Side-chain replacements in a nanobody against an archaeal ZPR1-type protein

An isoleucine on a strand of the target offers a binder two kinds of contact at once: a hydrophobic side chain to rest against and a backbone available for hydrogen bonding. The target is an archaeal zinc finger ZPR1-type domain-containing protein, and the site combines several nonpolar strand residues with charged residues on both strands and helices.

The target sequence is: MKERCPICGAESELEFLPYEIPHFGEALFFTAVCPLCGFRSADLMLLAGEGESGERSGRGRRCEFEISSVRDLNARVVRSSFGRIEIPELGVSVEPRRGEAFISTVEGVLKRVEKVVKMLSRNARNEEKKRAEAVLKRLEKIKSGEGEEKVTLIIDDPTGNSAIIGVS

The starting binder, a nanobody (VHH), is: QLQLVESGGGLVQAGGSMRLSCAASGTLDFLAMGWHRQAPGKQRELVAKIDLGIPSYDDSVKGRFTISRDNTKNTVYLQMNSLKVEDTAVYYCAASLNLFGEFDYWGQGTQVTVSS

Structure prediction before any mutation:
């Protein structure tokens, strides 16, 4: 199966990779590497969860997870390319983008949010730049465990192929 | 506070072998790990990586280098055999908390010098 690279338009071959997500279950990855520019494209579908008695921990169209300590940074995050990332307390969101599915930890997601905020701040005017820098400082404190701030990581995914899997 | 620490570098004669190790000092679980190298005056290049448990290699090292990983210790190894003078470089361990993302964590590097 073939798709076009979103960066340069070259045709790429899709690869299908099953993957067992620790403490959750099986997923199917759809990946491509652009032969011209090297861009990696990925998406995923959750095949099964670790649901017992009809439960799926952390899976749904809207996944919410409170980050209250550094231990929470190791929680697993599965995000399909349709998942919108939000941290309402910080007023930030990352829109879904085709080909950008991932499996990560909560800290890995926070680093992704930081990259987006840094990019926006380079193009921002004085007041928006100050707000972006304040968000970056808050994120750094959350990642380091300094301070008492708690935030909520939300993944809003209409396909239901996203999950946040706690560590306890 | 998360650090990647390389070890095992040093001086070796051409044709010899060397094993590099890289351990994470934190509690975070990396989903991808790999090795890059940078020779004097050259750009850093990927040597080998493990992604989804599947190793891959640069063509210049295929058949001579083997990457392996111990997930229980969050440690990655590079076994380098049949070393050539061209393999002389600083070798960097790299890791990612994301599959299919850029490597976000880097070690400080370990020197490998291959003498003729």
């Amino acid at each position: 199966m073939k798709e076009r690279c979103p960066i340069c338009g070259a045709e790429s071959e899709l690869e299908f990779l099953p993957y067992e997500i620790p403490h959750f279950g099986e997923a199917l990855f759809f990946t491509a590497v652009c032969p011209l520019c090297g861009f990696r494209s990925a998406d995923l579908m959750l095949l099964a969860g670790e649901g017992e008695s009809g439960e799926r921990s952390g899976r749904g169209r809207r996944c919410e997870f409170e980050i209250s300590s550094v231990r929470d940074l190791n929680a697993r995050v599965v995000r399909s390319s349709f998942g919108r990332i939000e941290i309402p307390e910080l007023g930030v969101s990352v829109e879904p983008r085709r080909g950008e599915a991932f499996i990560s930890t909560v800290e890995g997601v926070l680093k992704r949010v930081e990259k987006v905020v840094k990019m926006l701040s380079r193009n921002a005017r004085n007041e928006e730049k100050k707000r972006a820098e304040a968000v970056l400082k808050r994120l750094e404190k959350i990642k380091s465990g300094e301070g008492e701030e708690k935030v909520t990581l939300i993944i809003d995914d209409p396909t239901g192929n996203s999950a946040i899997i706690g560590v306890s | 506070q998360l650090q990647l620490v390389e070890s095992g570098g040093g001086l070796v004669q051409a044709g010899g072998s060397m094993r590099l190790s890289c351990a994470a000092s934190g509690t975070l679980d990396f989903l991808a790990m790999g090795w890059h190298r940078q020779a004097p005056g050259k750009q850093r290049e990927l040597v080998a990586k493990i992604d989804l448990g599947i190793p891959s290699y640069d063509d210049s090292v295929k058949g001579r280098f083997t990457i392996s990983r111990d997930n229980t210790k969050n440690t990655v190894y590079l076994q380098m055999n049949s070393l050539k003078v061209e393999d002389t470089a600083v070798y960097y361990c790299a890791a990612s908390l994301n599959l299919f993302g850029e490597f976000d964590y880097w070690g400080q590097g370990t020197q490998v010098t291959v003498s003729s």

All structures and binding outcomes here are computed predictions, not measurements. Residues are numbered sequentially along each chain, not by an antibody scheme. Each variant is made from, and compared with, the reference, meaning the best design so far.

The binder's Asp29, in CDR1, forms a salt bridge with target Arg76. Would Asp29→Ser compromise the binder's hold? Yes, the predicted hold weakens, and the starting design remains the reference. The variant cannot be placed on the target with confidence, so its contacts are unknown. Serine is short and neutral, and it probably gives up the charge pair with nothing to compensate.

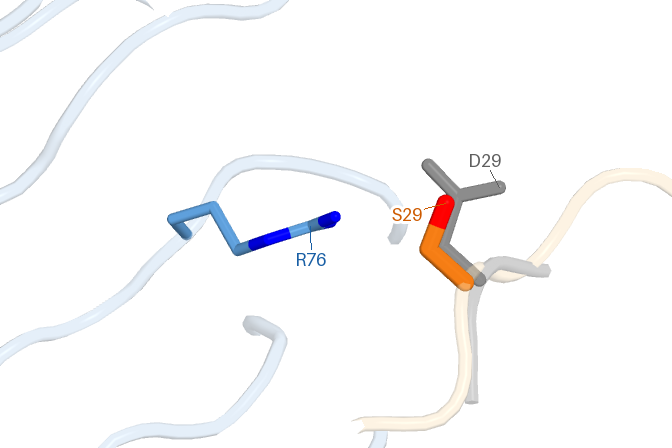
Asp29→Ser is shown with target Arg76, with the old side chain in gray, the new one in orange and the target in blue. Only one of the repeated predictions is pictured each time, with dashes for its possible hydrogen bonds; the text counts only contacts that most of the models share.

In CDR3, the binder's Asp104 pairs with the positive charge of target Lys115. What is the verdict on Asp104→Tyr? It is predicted to be detrimental, so aspartate stays. No reliable pose emerges, but a bulky, uncharged ring plausibly suits this basic stretch of the target less well than a carboxylate does.

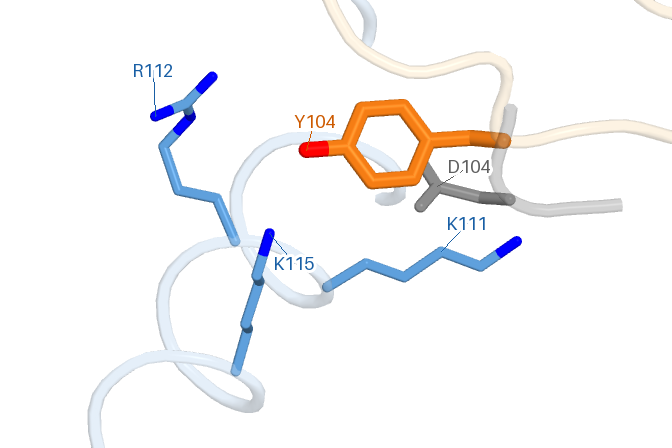
Asp104→Tyr is shown with target Lys111, Arg112 and Lys115.

In CDR2, the binder's Lys49 lies near the like charge of target Arg40, while its Leu52 rests against target Leu17 and Tyr19. Is Lys49→Ala/Leu52→Ile a good or a bad idea for binding? A bad one: predicted binding drops, and neither replacement is kept. The bound arrangement is uncertain. Removing a repulsion might be expected to help, so perhaps the β-branched isoleucine fits poorly, or the lysine has another role. The two effects cannot be separated.

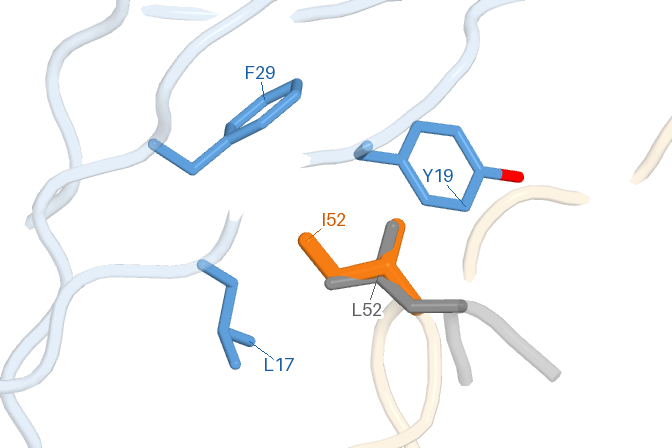
Leu52→Ile is shown with target Leu17, Tyr19 and Phe29.

The binder's Phe100, in CDR3, lies against target Phe29, Thr31 and Ala42, and its Asp29 still pairs with target Arg76. Does Asp29→Tyr/Phe100→Glu gain or lose affinity? It loses a great deal of predicted affinity and is set aside. There is no trustworthy pose to inspect. The variant removes a salt bridge and puts a charge where a ring meets a largely nonpolar surface, and either could be costly.

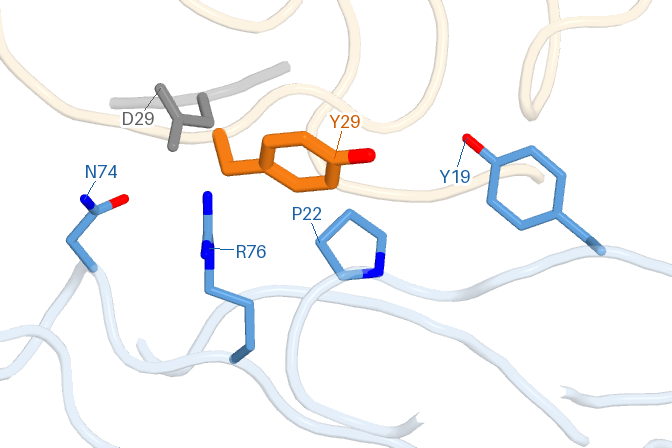
Asp29→Tyr is shown with target Tyr19, Pro22, Asn74 and Arg76.

Leu31, in the binder's CDR1, sits against target Ile103 and Ser104. Does binding survive Leu31→Met intact? No, it is predicted to weaken, and leucine stays. The new contacts cannot be assigned reliably. Methionine is also hydrophobic, which suggests that leucine's branched shape or lower flexibility matters against this strand.

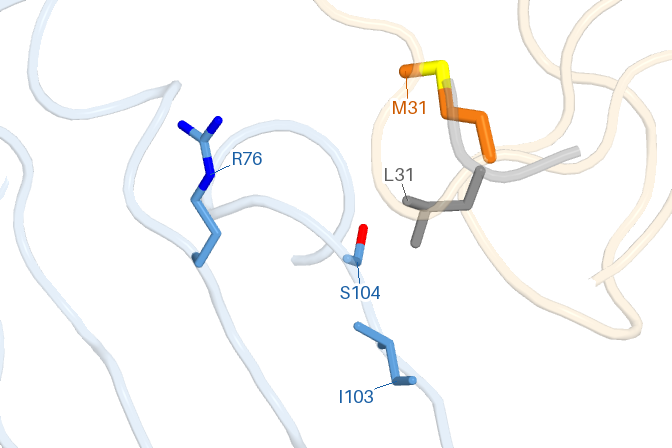
Leu31→Met is shown with target Arg76, Ile103 and Ser104.

Consider again the binder's Asp29, paired with target Arg76, and its Phe100, against target Phe29, Thr31 and Ala42. Does binding rise after Asp29→Tyr/Phe100→Thr? No, predicted binding falls steeply, and the reference stands. Again the pose is unresolved. Threonine is neutral, so a large loss does not require a charge at position 100. Losing the ring is a plausible cause, but both variants that remove it also carry Tyr29.

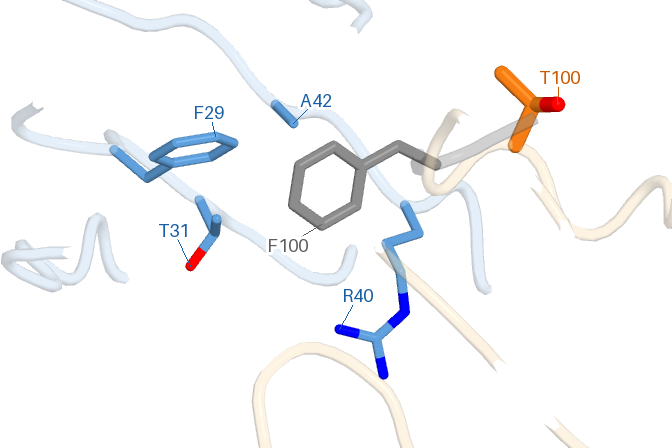
Phe100→Thr is shown with target Phe29, Thr31, Arg40 and Ala42.

The binder's Asn98, in CDR3, only grazes target Phe102, Ile103 and Ser104, while its Asp29 holds the salt bridge to target Arg76. Would Asp29→Gln/Asn98→Asp compromise the hold? That is unlikely: the hold is predicted to tighten, and this variant becomes the reference. Asp98 hydrogen-bonds to target Ser104 and forms a salt bridge with Arg112, while Gln29 leans on target Asn74.

The pose also shifts. Binder Leu31 now reaches target Thr105, binder Leu99 reaches Tyr19, and binder Phe100 trades Thr31 and Ala42 for Leu17. The binder's Lys49 is no longer close to target Arg40. The new charge pair may more than repay the old one, although neither replacement can be credited alone.

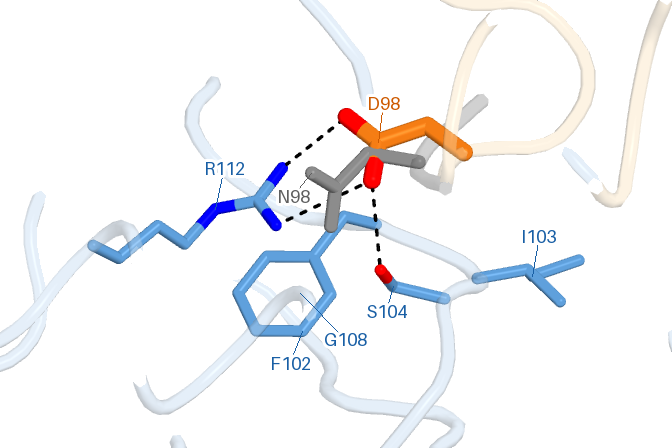
Asn98→Asp is shown with target Phe102, Ile103, Ser104, Gly108 and Arg112.

In this reference, the binder's Leu31 touches target Arg76, Ser104 and Thr105. What is the verdict on Leu31→Pro? It is strongly detrimental to predicted binding and is not kept. No dependable pose is found. Proline has less reach than leucine and restricts the backbone, so it may both thin the packing and distort CDR1.

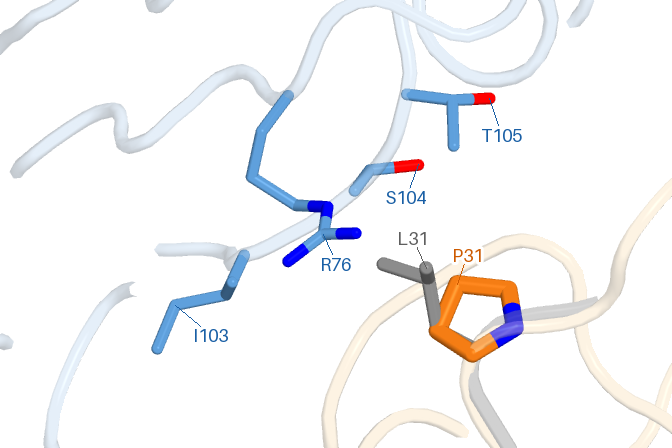
Leu31→Pro is laid onto the earlier design's pose, with target Arg76, Ile103, Ser104 and Thr105.

The binder's Gln29 rests on target Asn74, and its Leu52 on target Tyr19 and Arg76. Is Gln29→Tyr/Leu52→His a good or a bad idea? Neither, really: predicted binding holds about steady, and the reference is unchanged. Tyr29 stays against target Asn74 and makes a backbone hydrogen bond with it, while His52 keeps target Tyr19 but not Arg76. Both positions may tolerate a ring, or a gain at one may offset a loss at the other.

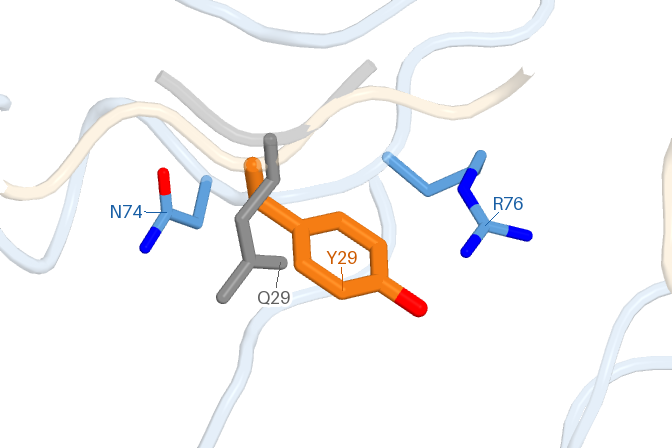
Gln29→Tyr is shown with target Asn74 and Arg76.

Gly101, in the binder's CDR3, makes only glancing contact with target Arg40. Does Gly101→Asp gain or lose affinity? It loses predicted affinity by a wide margin, so glycine stays. The aspartate merely brushes target Arg112, and the contacts do not explain so large a loss. The loop may need a backbone shape that glycine adopts most easily.

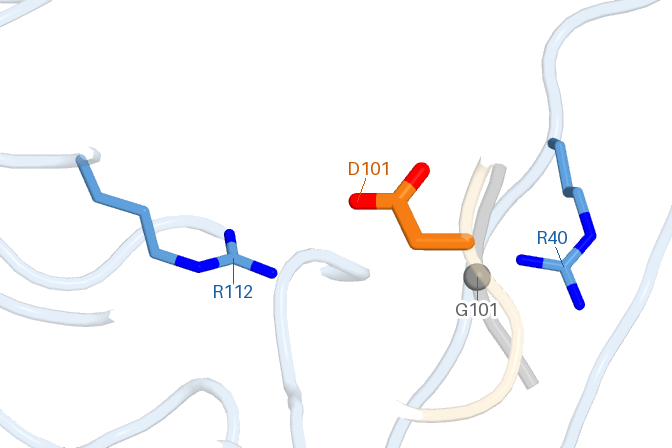
Gly101→Asp is shown with target Arg40 and Arg112.

The binder's Leu99, also in CDR3, contacts target Tyr19 and Ile103, and its backbone hydrogen-bonds to the backbone of Ile103. Does binding survive Leu99→Ala intact? Yes, and it is predicted to improve, making this variant the reference. Ala99 gives up target Tyr19 but keeps both the backbone bond and the packing with Ile103, which binder Leu52 now touches too. The main chain seems to do the important work here, and a small side chain may let the surfaces settle together.

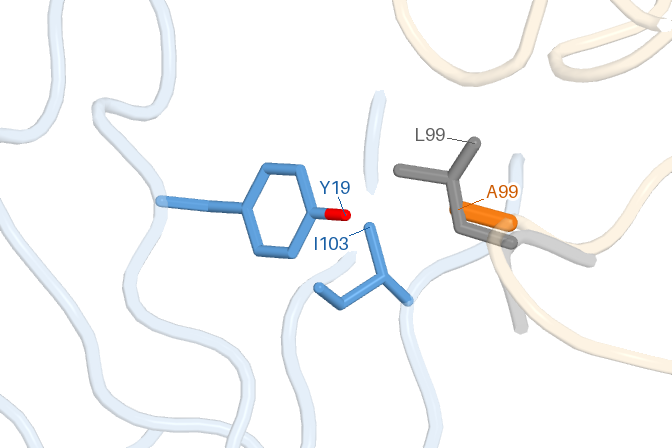
Leu99→Ala is shown with target Tyr19 and Ile103.

Leu28, in the binder's CDR1, lies against Glu107 on a target helix. Does binding rise after Leu28→Ser? Yes, predicted binding rises, and serine is carried into the reference. Ser28 hydrogen-bonds to target Glu107. Elsewhere, binder Leu31 picks up contact with target Arg76, and binder Leu52 leaves Ile103. A hydroxyl is probably a better neighbor for a carboxylate than a hydrocarbon, which shields the charge from water without bonding to it.

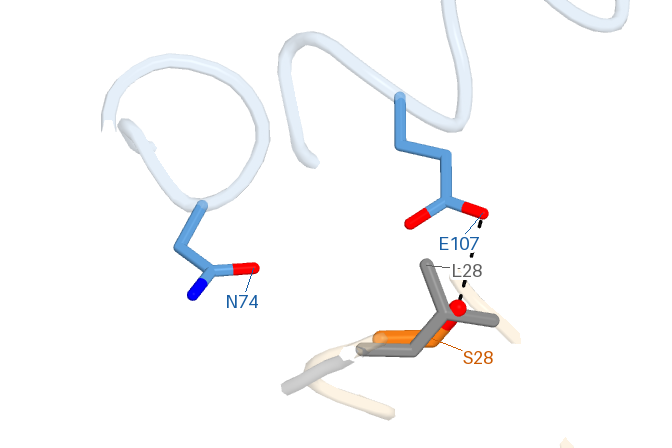
Leu28→Ser is shown with target Asn74 and Glu107.

The binder's Gln29 now meets target Asn74 through both packing and a backbone hydrogen bond, and its Ala99 meets target Ile103 in the same two ways. Would Gln29→His/Ala99→Phe compromise the hold? Yes, the predicted hold weakens severely, and the reference stands. His29 keeps the backbone bond and hydrogen-bonds to target Arg76, but no longer rests on Asn74. Phe99 keeps its own backbone bond and touches target Leu17, Phe29 and Ile103, while binder Phe100 loses Ile103. The new ring may compete with Phe100 for the same patch. That fits alanine outranking leucine at position 99, though His29 could share the blame.

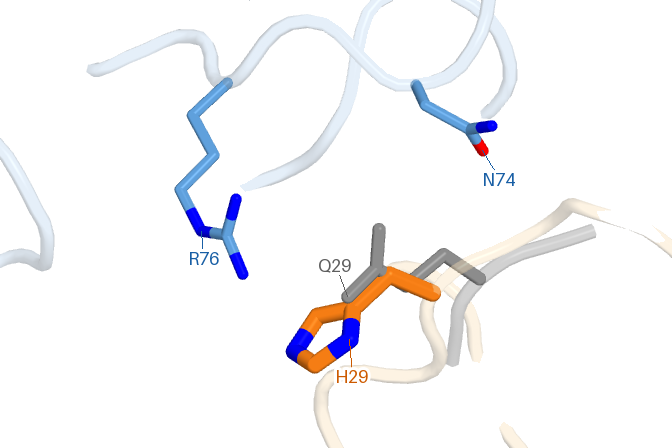
Gln29→His is shown with target Asn74 and Arg76.

The binder's Ser28 hydrogen-bonds to target Glu107. Its Leu97, in CDR3, covers target Glu107 and Gly108 and makes a backbone hydrogen bond with Ser104. What is the verdict on Ser28→His/Leu97→Asn? It is detrimental in the prediction, and neither replacement is kept. His28 still bonds to target Glu107. Asn97 retains target Ser104 and Gly108 and adds a hydrogen bond to Lys111, but leaves Glu107. Binder Thr27 also gains a backbone hydrogen bond with target Asn74. Polar groups must shed water to form such bonds, so these may not repay the lost leucine packing. Histidine may also fit less well than serine.

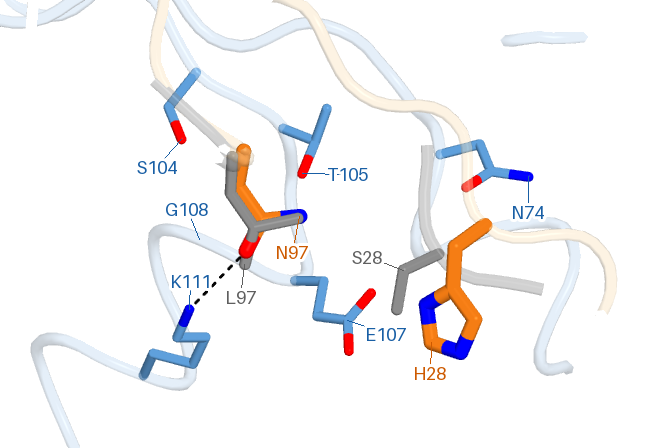
Ser28→His/Leu97→Asn is shown with target Asn74, Ser104, Thr105, Glu107, Gly108 and Lys111.

The binder's Leu31 now spans target Arg76, Ile103, Ser104 and Thr105, while its CDR1 neighbor Ala32 has no lasting contact with the target. Is Leu31→Pro/Ala32→Leu a good or a bad idea? A bad one: predicted binding drops, and the reference is retained. Pro31 touches only target Thr105, and Leu32 finds no consistent partner. Lost packing is the likely cause, in line with the result for proline alone. The milder drop does not show that Leu32 helps, because the references differ.

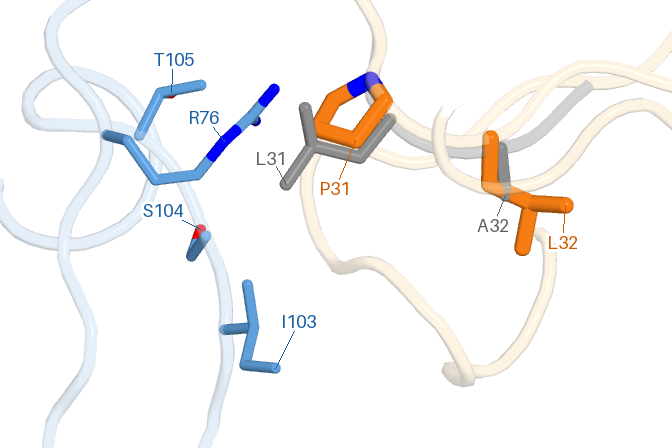
Leu31→Pro/Ala32→Leu is shown with target Arg76, Ile103, Ser104 and Thr105.

The best design overall carries Leu28→Ser/Asp29→Gln/Asn98→Asp/Leu99→Ala. It is predicted to bind far better than the start, and its interface is modelled with confidence.

Its sequence is: QLQLVESGGGLVQAGGSMRLSCAASGTSQFLAMGWHRQAPGKQRELVAKIDLGIPSYDDSVKGRFTISRDNTKNTVYLQMNSLKVEDTAVYYCAASLDAFGEFDYWGQGTQVTVSS

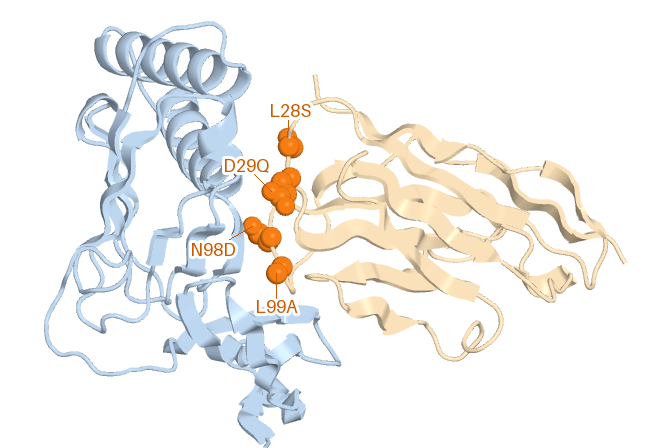
The whole final complex is shown with the target in pale blue, the binder in pale orange and the side chains that differ from the start as orange spheres.

The predictions favor a binder whose CDR3 lies against the target strand at Ile103 and Ser104. Binder Leu97 bonds to Ser104 through the backbone while covering the adjacent helix, and a small residue at position 99 pairs backbone to backbone with Ile103. Hydrophobic side chains complete this core. Binder Leu31 spans the strand and target Arg76, and binder Phe100 rests on target Leu17, Phe29 and Ile103, with a backbone hydrogen bond to Arg40. Binder Leu52 meets target Tyr19, though the need for leucine there is less clear.

Around the core, the predictions favor polar partners for the target's helices. These are a small hydrogen-bond donor at binder position 28 for Glu107, glutamine or perhaps tyrosine at 29 for Asn74, and an acid at 98 for Arg112 and Ser104. Another acid, at binder position 104, pairs with target Lys115 at the start and with Lys111 in the final design, where binder Tyr105 also rests on and hydrogen-bonds to Lys111.

The predictions disfavor proline or methionine at binder position 31, aspartate in place of Gly101 and tyrosine in place of Asp104. Less certainly, because the evidence comes from paired replacements, they also disfavor an aromatic ring at 99 and polar side chains in place of Leu97 or Phe100.